# Tuning a nanobody against an anti-sigma factor antagonist

The target was an anti-sigma factor antagonist from Rhodospirillales, possibly a single domain of the full protein. The binding site combined a helical face with neighbouring strands and loops.

Target sequence: MEKRGIQYRLADDGDHLTVALEGRLDFAAERQFQELLADLVVSRKRRVTFDLSGLSHIDSVGLGLLYIAREDLGKVNIALALLRPRETVLRMLELTETTKIFAITR

Starting nanobody: QVQLQESGGGLVQPGGSLRLSCAASGSISSFRGTGWYRQPPGKQREWVATISKSGKLFYADSVKGRFAISRDNAKNTVYLQMNDLKPEDTAVYYCNAELGDDESWGQGTQVTVSS

The two are predicted to dock like this:
Amino acid sequence: MEKRGIQYRLADDGDHLTVALEGRLDFAAERQFQELLADLVVSRKRRVTFDLSGLSHIDSVGLGLLYIAREDLGKVNIALALLRPRETVLRMLELTETTKIFAITR
Amino acid sequence: QVQLQESGGGLVQPGGSLRLSCAASGSISSFRGTGWYRQPPGKQREWVATISKSGKLFYADSVKGRFAISRDNAKNTVYLQMNDLKPEDTAVYYCNAELGDDESWGQGTQVTVSS
Repeated sequence: MEKRGIQYRLADDGDHLTVALEGRLDFAAERQFQELLADLVVSRKRRVTFDLSGLSHIDSVGLGLLYIAREDLGKVNIALALLRPRETVLRMLELTETTKIFAITR
Repeated sequence: QVQLQESGGGLVQPGGSLRLSCAASGSISSFRGTGWYRQPPGKQREWVATISKSGKLFYADSVKGRFAISRDNAKNTVYLQMNDLKPEDTAVYYCNAELGDDESWGQGTQVTVSS
């Protein structure tokens, strides 16, 4: 019984910003994710981490959103890392070799 | 083209407070982000604070907990409340608005914190 789309919380820690994502990163999340990304590109942080520990699902649309985020943040010199993907989300990242492209911490 | 005008600068004693205002000539709903920078004497301009289009707030470490950025969309105005001011905060403060790939800057307002 998961909520549609994503929810998120920001934790500002100096040069580093952590975004805790919860729910599903799929097509239904796209608008909210794009709004979040627009905020992040003006944040003036050197590093952003997406904490995926509350993420229950990701599909090909969601993976595309992560790659877009990495590209857009990179254009403004913000490094993007992923933290604590779990269960099916971790499996998807491994199967698509996304773990080779992003800095991922358990 | 958006024009920005800062106001509210002045001379203040250490520990004092000032509120800066930045009035925009156009709708601030077109801005991706609006914020404040400062240029201390003899130094490069440095970032202070940003409020995003969605209202998220971001601060430089040096001002976090002492400064508060806010905005009033009806008045097309962004504010910087500066508390517990220190001599290191002495600078010309500039308002900035980001419009996609373009930026707009105000002319600046002087803040002087006397020791």

Numbering runs sequentially along each chain rather than following an antibody scheme. All structures and binding effects here are predictions, not experimental findings.

The target's helix supplied E35, L36, A38, D39, V41 and V42, its strands Y8, L10, D12 and L17, and its loops G14, S43, R44 and K45. The starting nanobody, our first working design, met this surface mainly through CDR2, with help from CDR1 and the framework.

## Round 1: positions 58 and 103

With F to Y at position 58 and E to D at position 103, predicted binding was far weaker than for the working design. The nanobody's F58, in CDR2, had rested against target L10, L17, D39 and S43, while its E103, in CDR3, had no lasting contact. An added hydroxyl may sit badly among leucines, but the variant had no reliable pose to check.

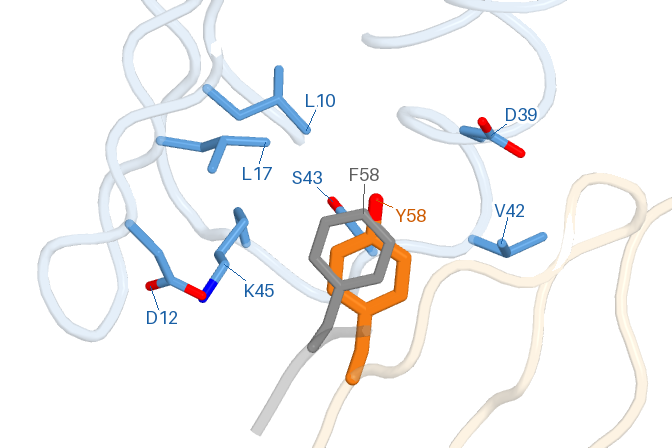
F to Y at position 58 near target L10, L17, D39 and S43, with the old side chain gray, the new one orange and the target blue. These views use one predicted model apiece and draw its polar contacts as dashes; the text counts only contacts that most of the models share.

## Round 2: positions 52 and 59

Changing S to G at position 52 and Y to F at position 59 sharply weakened predicted binding and left the pose uncertain. In CDR2, S52 had hydrogen-bonded to target D39, which glycine's missing side chain cannot do. Y59 had bonded to target K45 through its backbone, making the lost serine the likelier suspect.

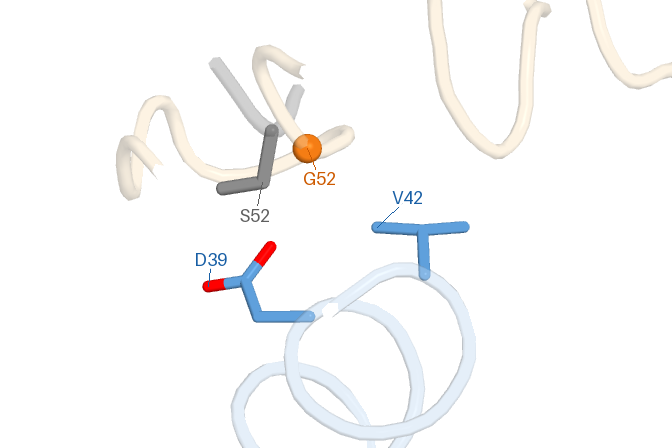
S to G at position 52, beside target D39 and V42.

## Round 3: positions 33 and 58

The binder bearing G to V at position 33 and F to D at position 58 was predicted to engage far less tightly, with no dependable pose. G33, in CDR1, had only grazed target V42. Valine may have crowded it, or D58 may have been repelled by target D39.

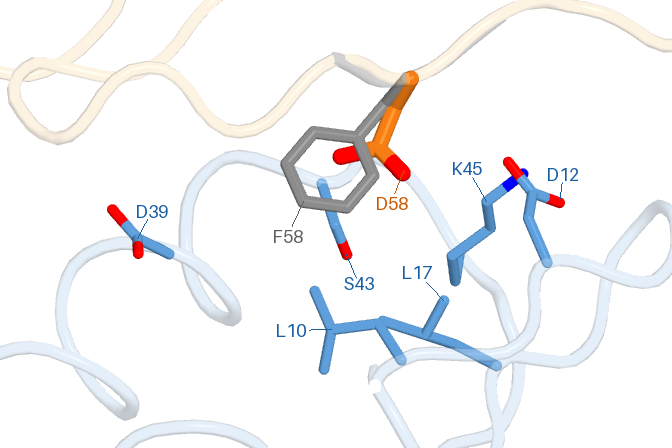
F to D at position 58, overlaid on the earlier pose near target L10, L17 and D39.

## Round 4: positions 32 and 33

The variant with R to K at position 32 and G to N at position 33 was expected to bind much more weakly and found no clear placement. R32, in CDR1, had lain against target V41 and V42. Lysine kept the charge but changed the shape, while asparagine brought polar bulk toward a greasy surface.

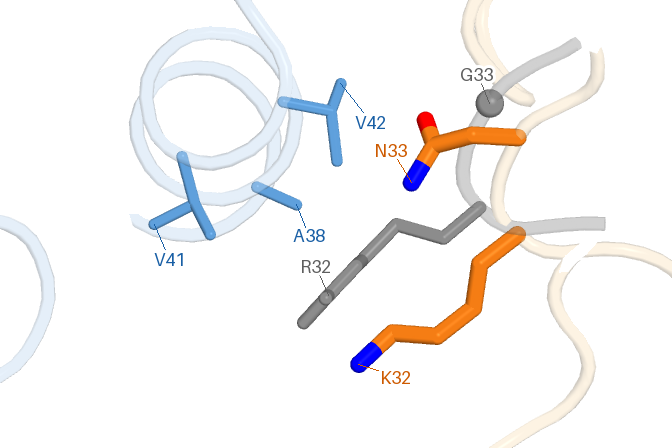
R to K at position 32 and G to N at position 33, near target A38, V41 and V42.

## Round 5: positions 54 and 56

With S to H at position 54 and K to I at position 56, both in CDR2, predicted binding was stronger, and this became the working design. S54 had hydrogen-bonded to target D39. H54 kept such a bond, added another from its backbone, packed against D39 and E35, and hydrogen-bonded to the E35 backbone.

I56 gave up lysine's salt bridge to D39 but still touched D39 and L10, a natural partner for a hydrophobic side chain. Either mutation, or both, could have driven the gain.

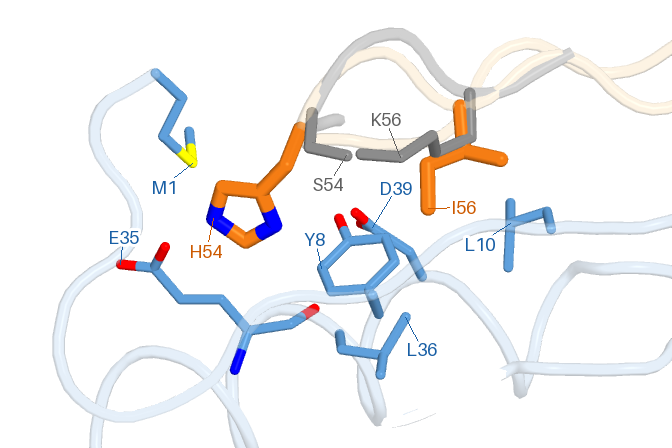
S to H at position 54 and K to I at position 56, near target L10, E35 and D39.

## Round 6: position 52

Changing S to K at position 52 greatly weakened modelled binding, and no trustworthy pose emerged. Lysine might seem ideal opposite the acidic target D39, but it probably could not fit where the short serine had bonded.

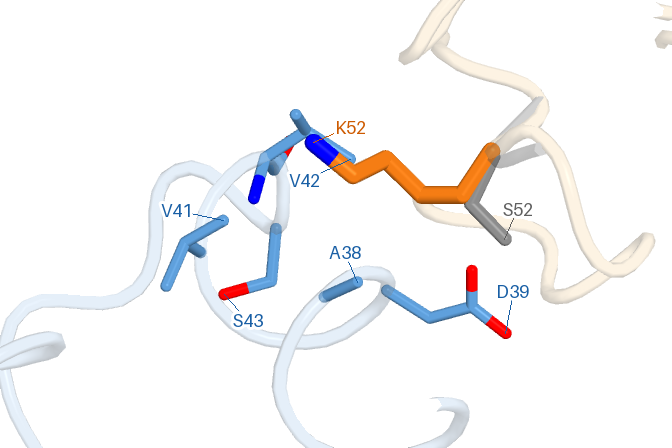
S to K at position 52, overlaid on the earlier pose near target D39 and V42.

## Round 7: positions 52 and 58

The binder bearing S to R at position 52 and F to P at position 58 was predicted to hold far less tightly. R52 formed a salt bridge with target D39 and touched V42, while P58 met V42 and S43 instead of D39 and S43.

The pose shifted. The nanobody's H54 reached target L36, and I56 reached L17 and L40, but R32 and T50 left V42 and framework Y37 lost its hydrogen bond to R44. The new contacts apparently could not repay those losses.

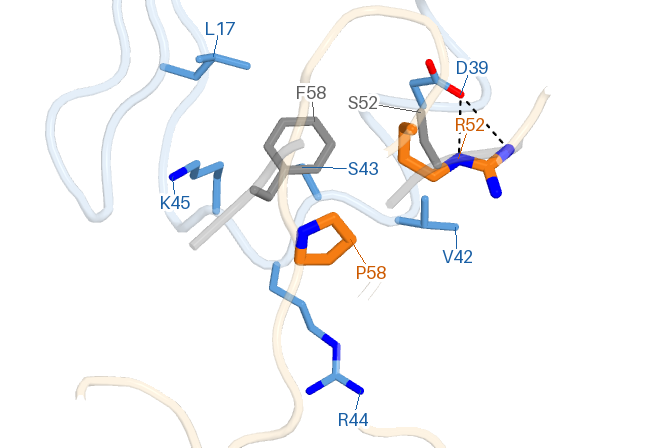
S to R at position 52 and F to P at position 58, near target D39, V42 and S43.

## Round 8: position 58

Taken alone, F to L at position 58 was expected to bind far more weakly, and its pose was unresolved. F58 had covered target D39 and S43. Leucine is also hydrophobic, so the flat ring's shape seemed to matter.

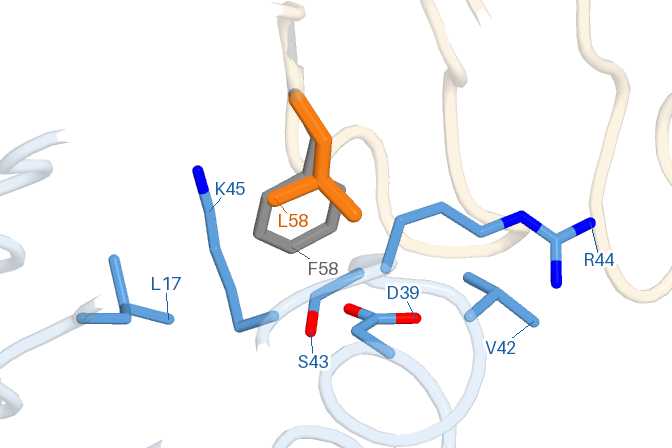
F to L at position 58, overlaid on the earlier pose near target D39 and S43.

## Round 9: positions 50 and 58

With T to I at position 50 and F to H at position 58, predicted binding was much weaker, without a credible pose. T50, in CDR2, had leaned on target V42, where isoleucine may have been too large. Histidine offered a smaller, more polar ring at 58, and either change could have been responsible.

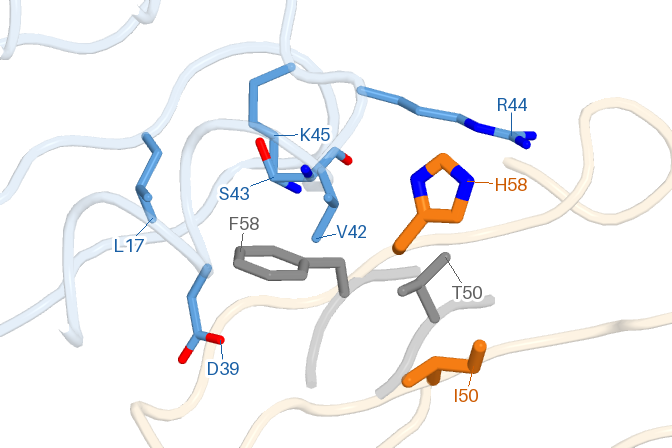
T to I at position 50 and F to H at position 58, near target D39, V42 and S43.

## Round 10: positions 33 and 58

Combining G to N at position 33 with F to L at position 58 severely weakened predicted binding, again with no settled pose. Leucine had already done this alone, so little could be learned about asparagine beside target V42.

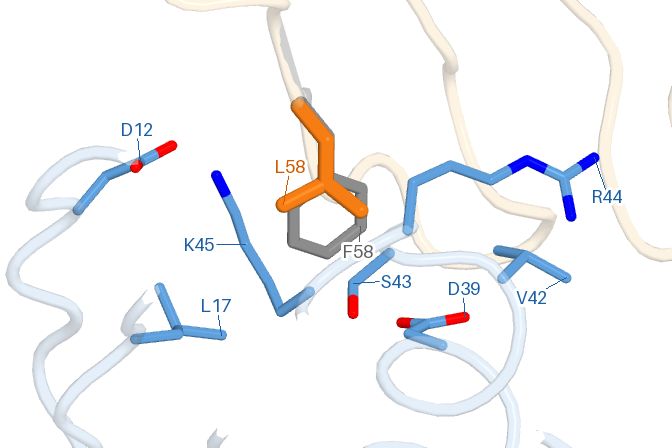
F to L at position 58, overlaid on the earlier pose near target L17, D39 and S43.

## Round 11: position 58

The binder bearing F to R at position 58 was modelled as engaging far less tightly and could not be placed reliably. Target D39 offered an opposite charge, but a flexible, charged chain was probably a poor substitute for the ring's packing.

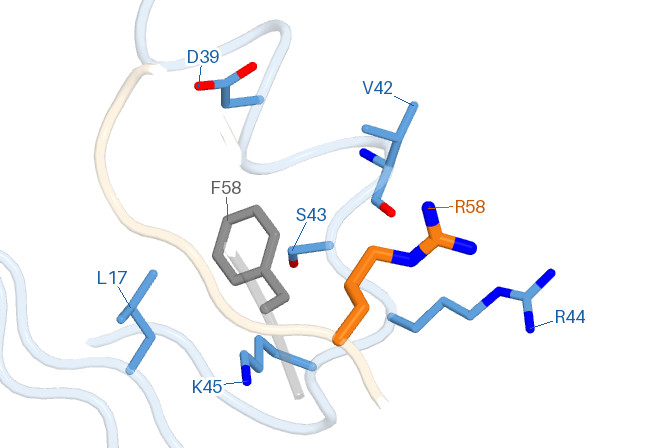
F to R at position 58, near target D39, S43 and R44.

## Round 12: positions 33 and 98

The variant with G to A at position 33 and E to R at position 98 was expected to bind more tightly and became the working design. A33 settled against target V42, which glycine had only brushed, although R32 and T50 lost their contacts there. In CDR3, E98 had formed a salt bridge with target R44, whereas R98 had no stable partner. Alanine's methyl group looked the likelier benefit, but this round could not separate them.

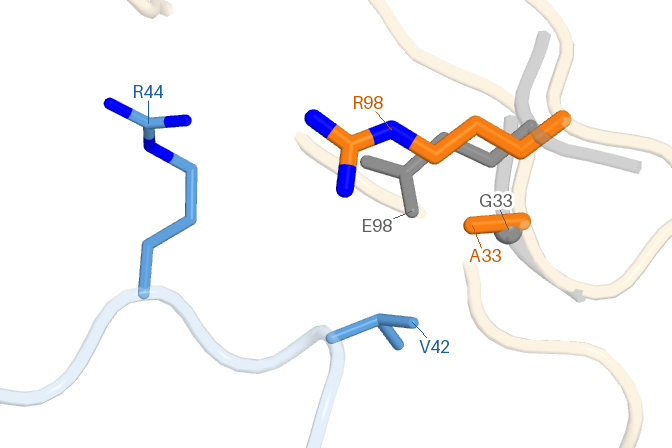
G to A at position 33 and E to R at position 98, with target V42 and R44.

## Round 13: position 54

With H to M at position 54, predicted binding was far weaker. Methionine touched more of the target, adding Y8 and L36 to E35 and D39, and the nanobody's R32 gained contact with A38 and a salt bridge to D39. The backbone bond from 54 to D39 survived, but histidine's side-chain hydrogen bonds vanished, suggesting that they were worth more than the extra packing.

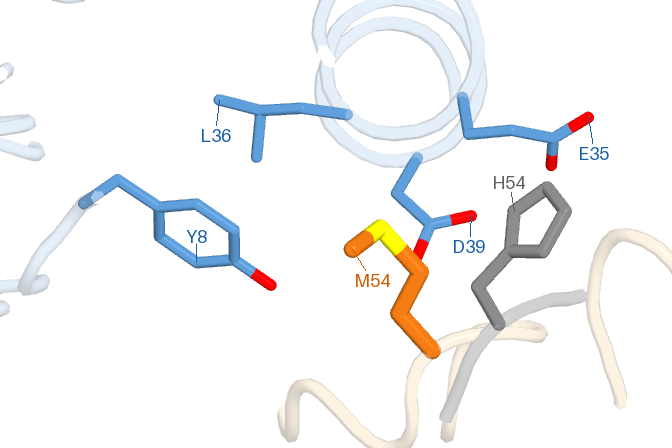
H to M at position 54, among target Y8, E35, L36 and D39.

## Round 14: positions 33 and 58

Changing A to Q at position 33 and F to L at position 58 greatly weakened predicted binding and gave no firm pose. Both the methyl against target V42 and the ring against S43 were replaced. Leucine's earlier showing obscured any effect of glutamine.

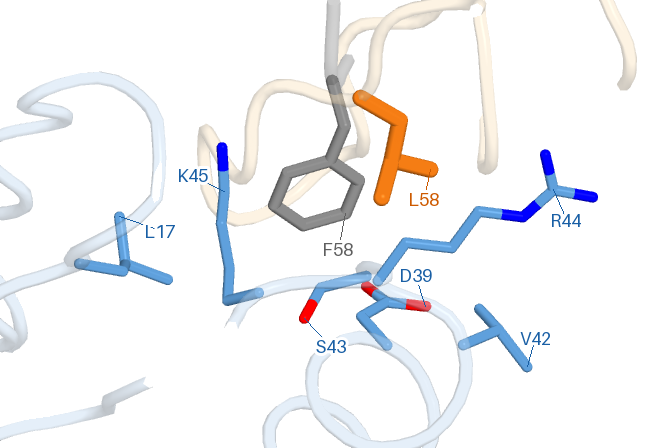
F to L at position 58, near target D39, V42 and S43.

## Round 15: positions 52 and 56

The binder bearing S to L at position 52 and I to T at position 56 was predicted to engage much less tightly, in no definite pose. Leucine may have crowded target D39, serine's former partner, while threonine offered less hydrophobic surface to L10.

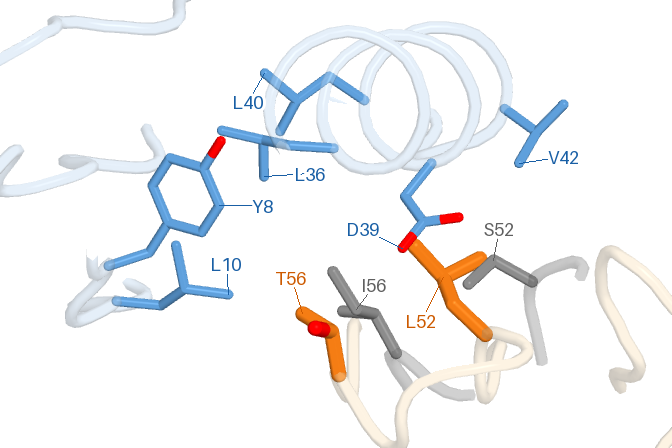
S to L at position 52 and I to T at position 56, near target L10 and D39.

## Round 16: position 52

Taken alone, S to A at position 52 was expected to bind more tightly, and it became the working design. Alanine lost the hydrogen bond to target D39 but still packed against it, and the nanobody's K53, G55 and I56 all gained backbone hydrogen bonds to D39. Removing the hydroxyl seemingly let the loop cradle the aspartate directly. The lost bond was therefore an unlikely explanation for round 2, where glycine's flexibility or the change at 59 may have mattered.

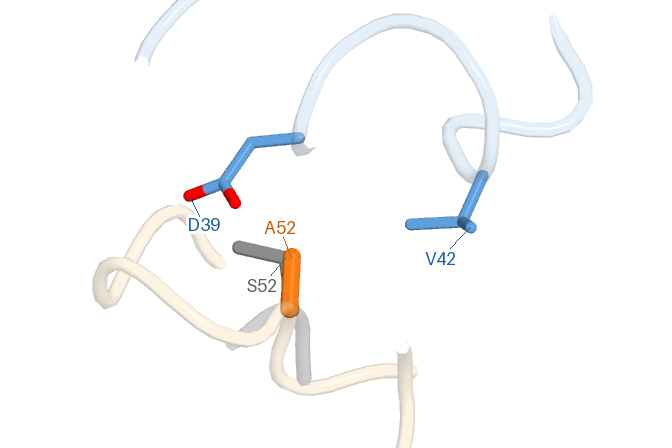
S to A at position 52, beside target D39 and V42.

## Round 17: position 33

With A to I at position 33, modelled binding was far weaker. Isoleucine still met target V42, but the nanobody's Y37 lost its hydrogen bond to R44. The extra bulk may have wedged the surfaces apart.

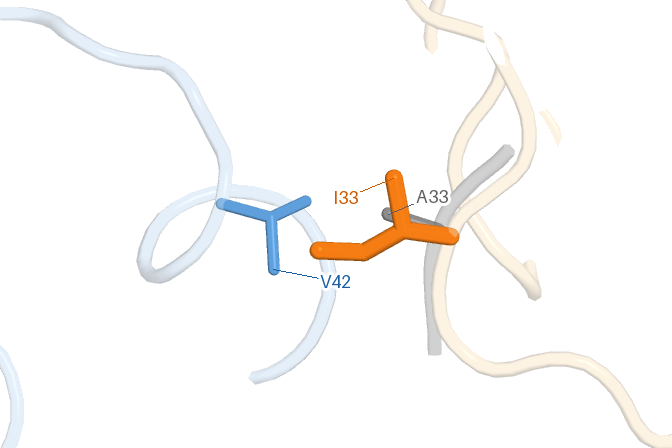
A to I at position 33, beside target V42.

## Round 18: position 98

Changing R to E at position 98 had essentially no effect on predicted binding, so the working design kept arginine. Both residues merely skimmed target V42, and the earlier salt bridge to R44 did not return, though the nanobody's F58 gained contact with V42. This indifference pointed to A33 as the source of the gain in round 12.

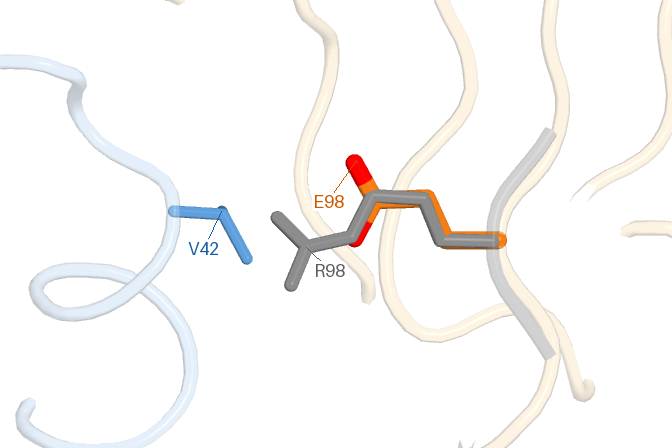
R to E at position 98, near target V42.

## Round 19: position 33

The binder bearing A to L at position 33 was predicted to engage far less tightly. Like isoleucine, leucine touched target V42 while the bond from nanobody Y37 to target R44 disappeared, suggesting a size limit regardless of branching.

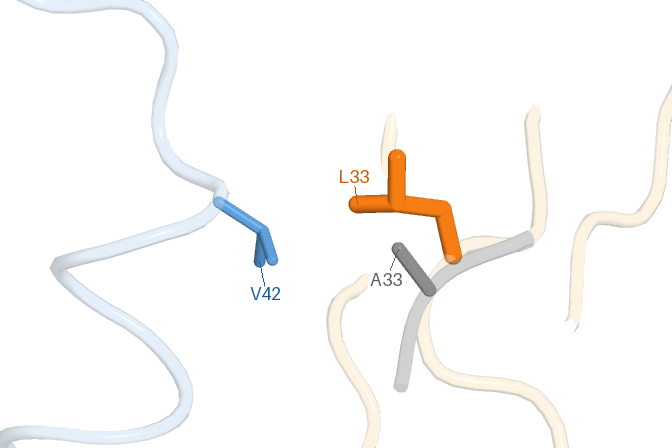
A to L at position 33, beside target V42.

## What the target wants

The best design came from round 16. It carried A33, A52, H54, I56 and R98, and was predicted to bind far more strongly than the starting nanobody, with a confidently modelled interface.

Final sequence: QVQLQESGGGLVQPGGSLRLSCAASGSISSFRATGWYRQPPGKQREWVATIAKHGILFYADSVKGRFAISRDNAKNTVYLQMNDLKPEDTAVYYCNARLGDDESWGQGTQVTVSS

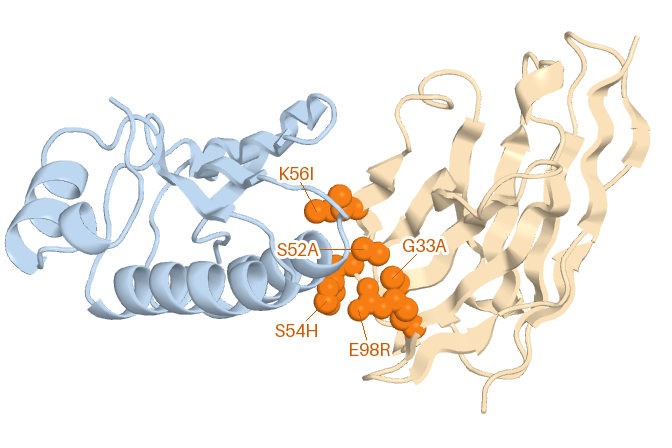
The final complex, with the target pale blue, the nanobody pale orange and the changed side chains as orange spheres.

The predictions favored a CDR2 loop that wrapped target D39 in backbone hydrogen bonds from positions 53 to 56. They favored alanine at 52, hydrogen-bonding histidine at 54 toward target E35 and D39, and phenylalanine at 58 over D39 and S43. Isoleucine at 56 suited target Y8 and L10, though it was never tested alone. Opposite target V42, position 33 did best with just a methyl group.

The framework contributed Y37 and W47 against target R44, and K64 in a salt bridge with D12, albeit near the like-charged K45. Position 98 accepted either charge tried.

The predictions argued against bulk at 33 or 52, trading the hydrogen bonds at 54 for hydrophobic contact, and every replacement tried for F58. Around D39, they favored a close fit over an added positive charge.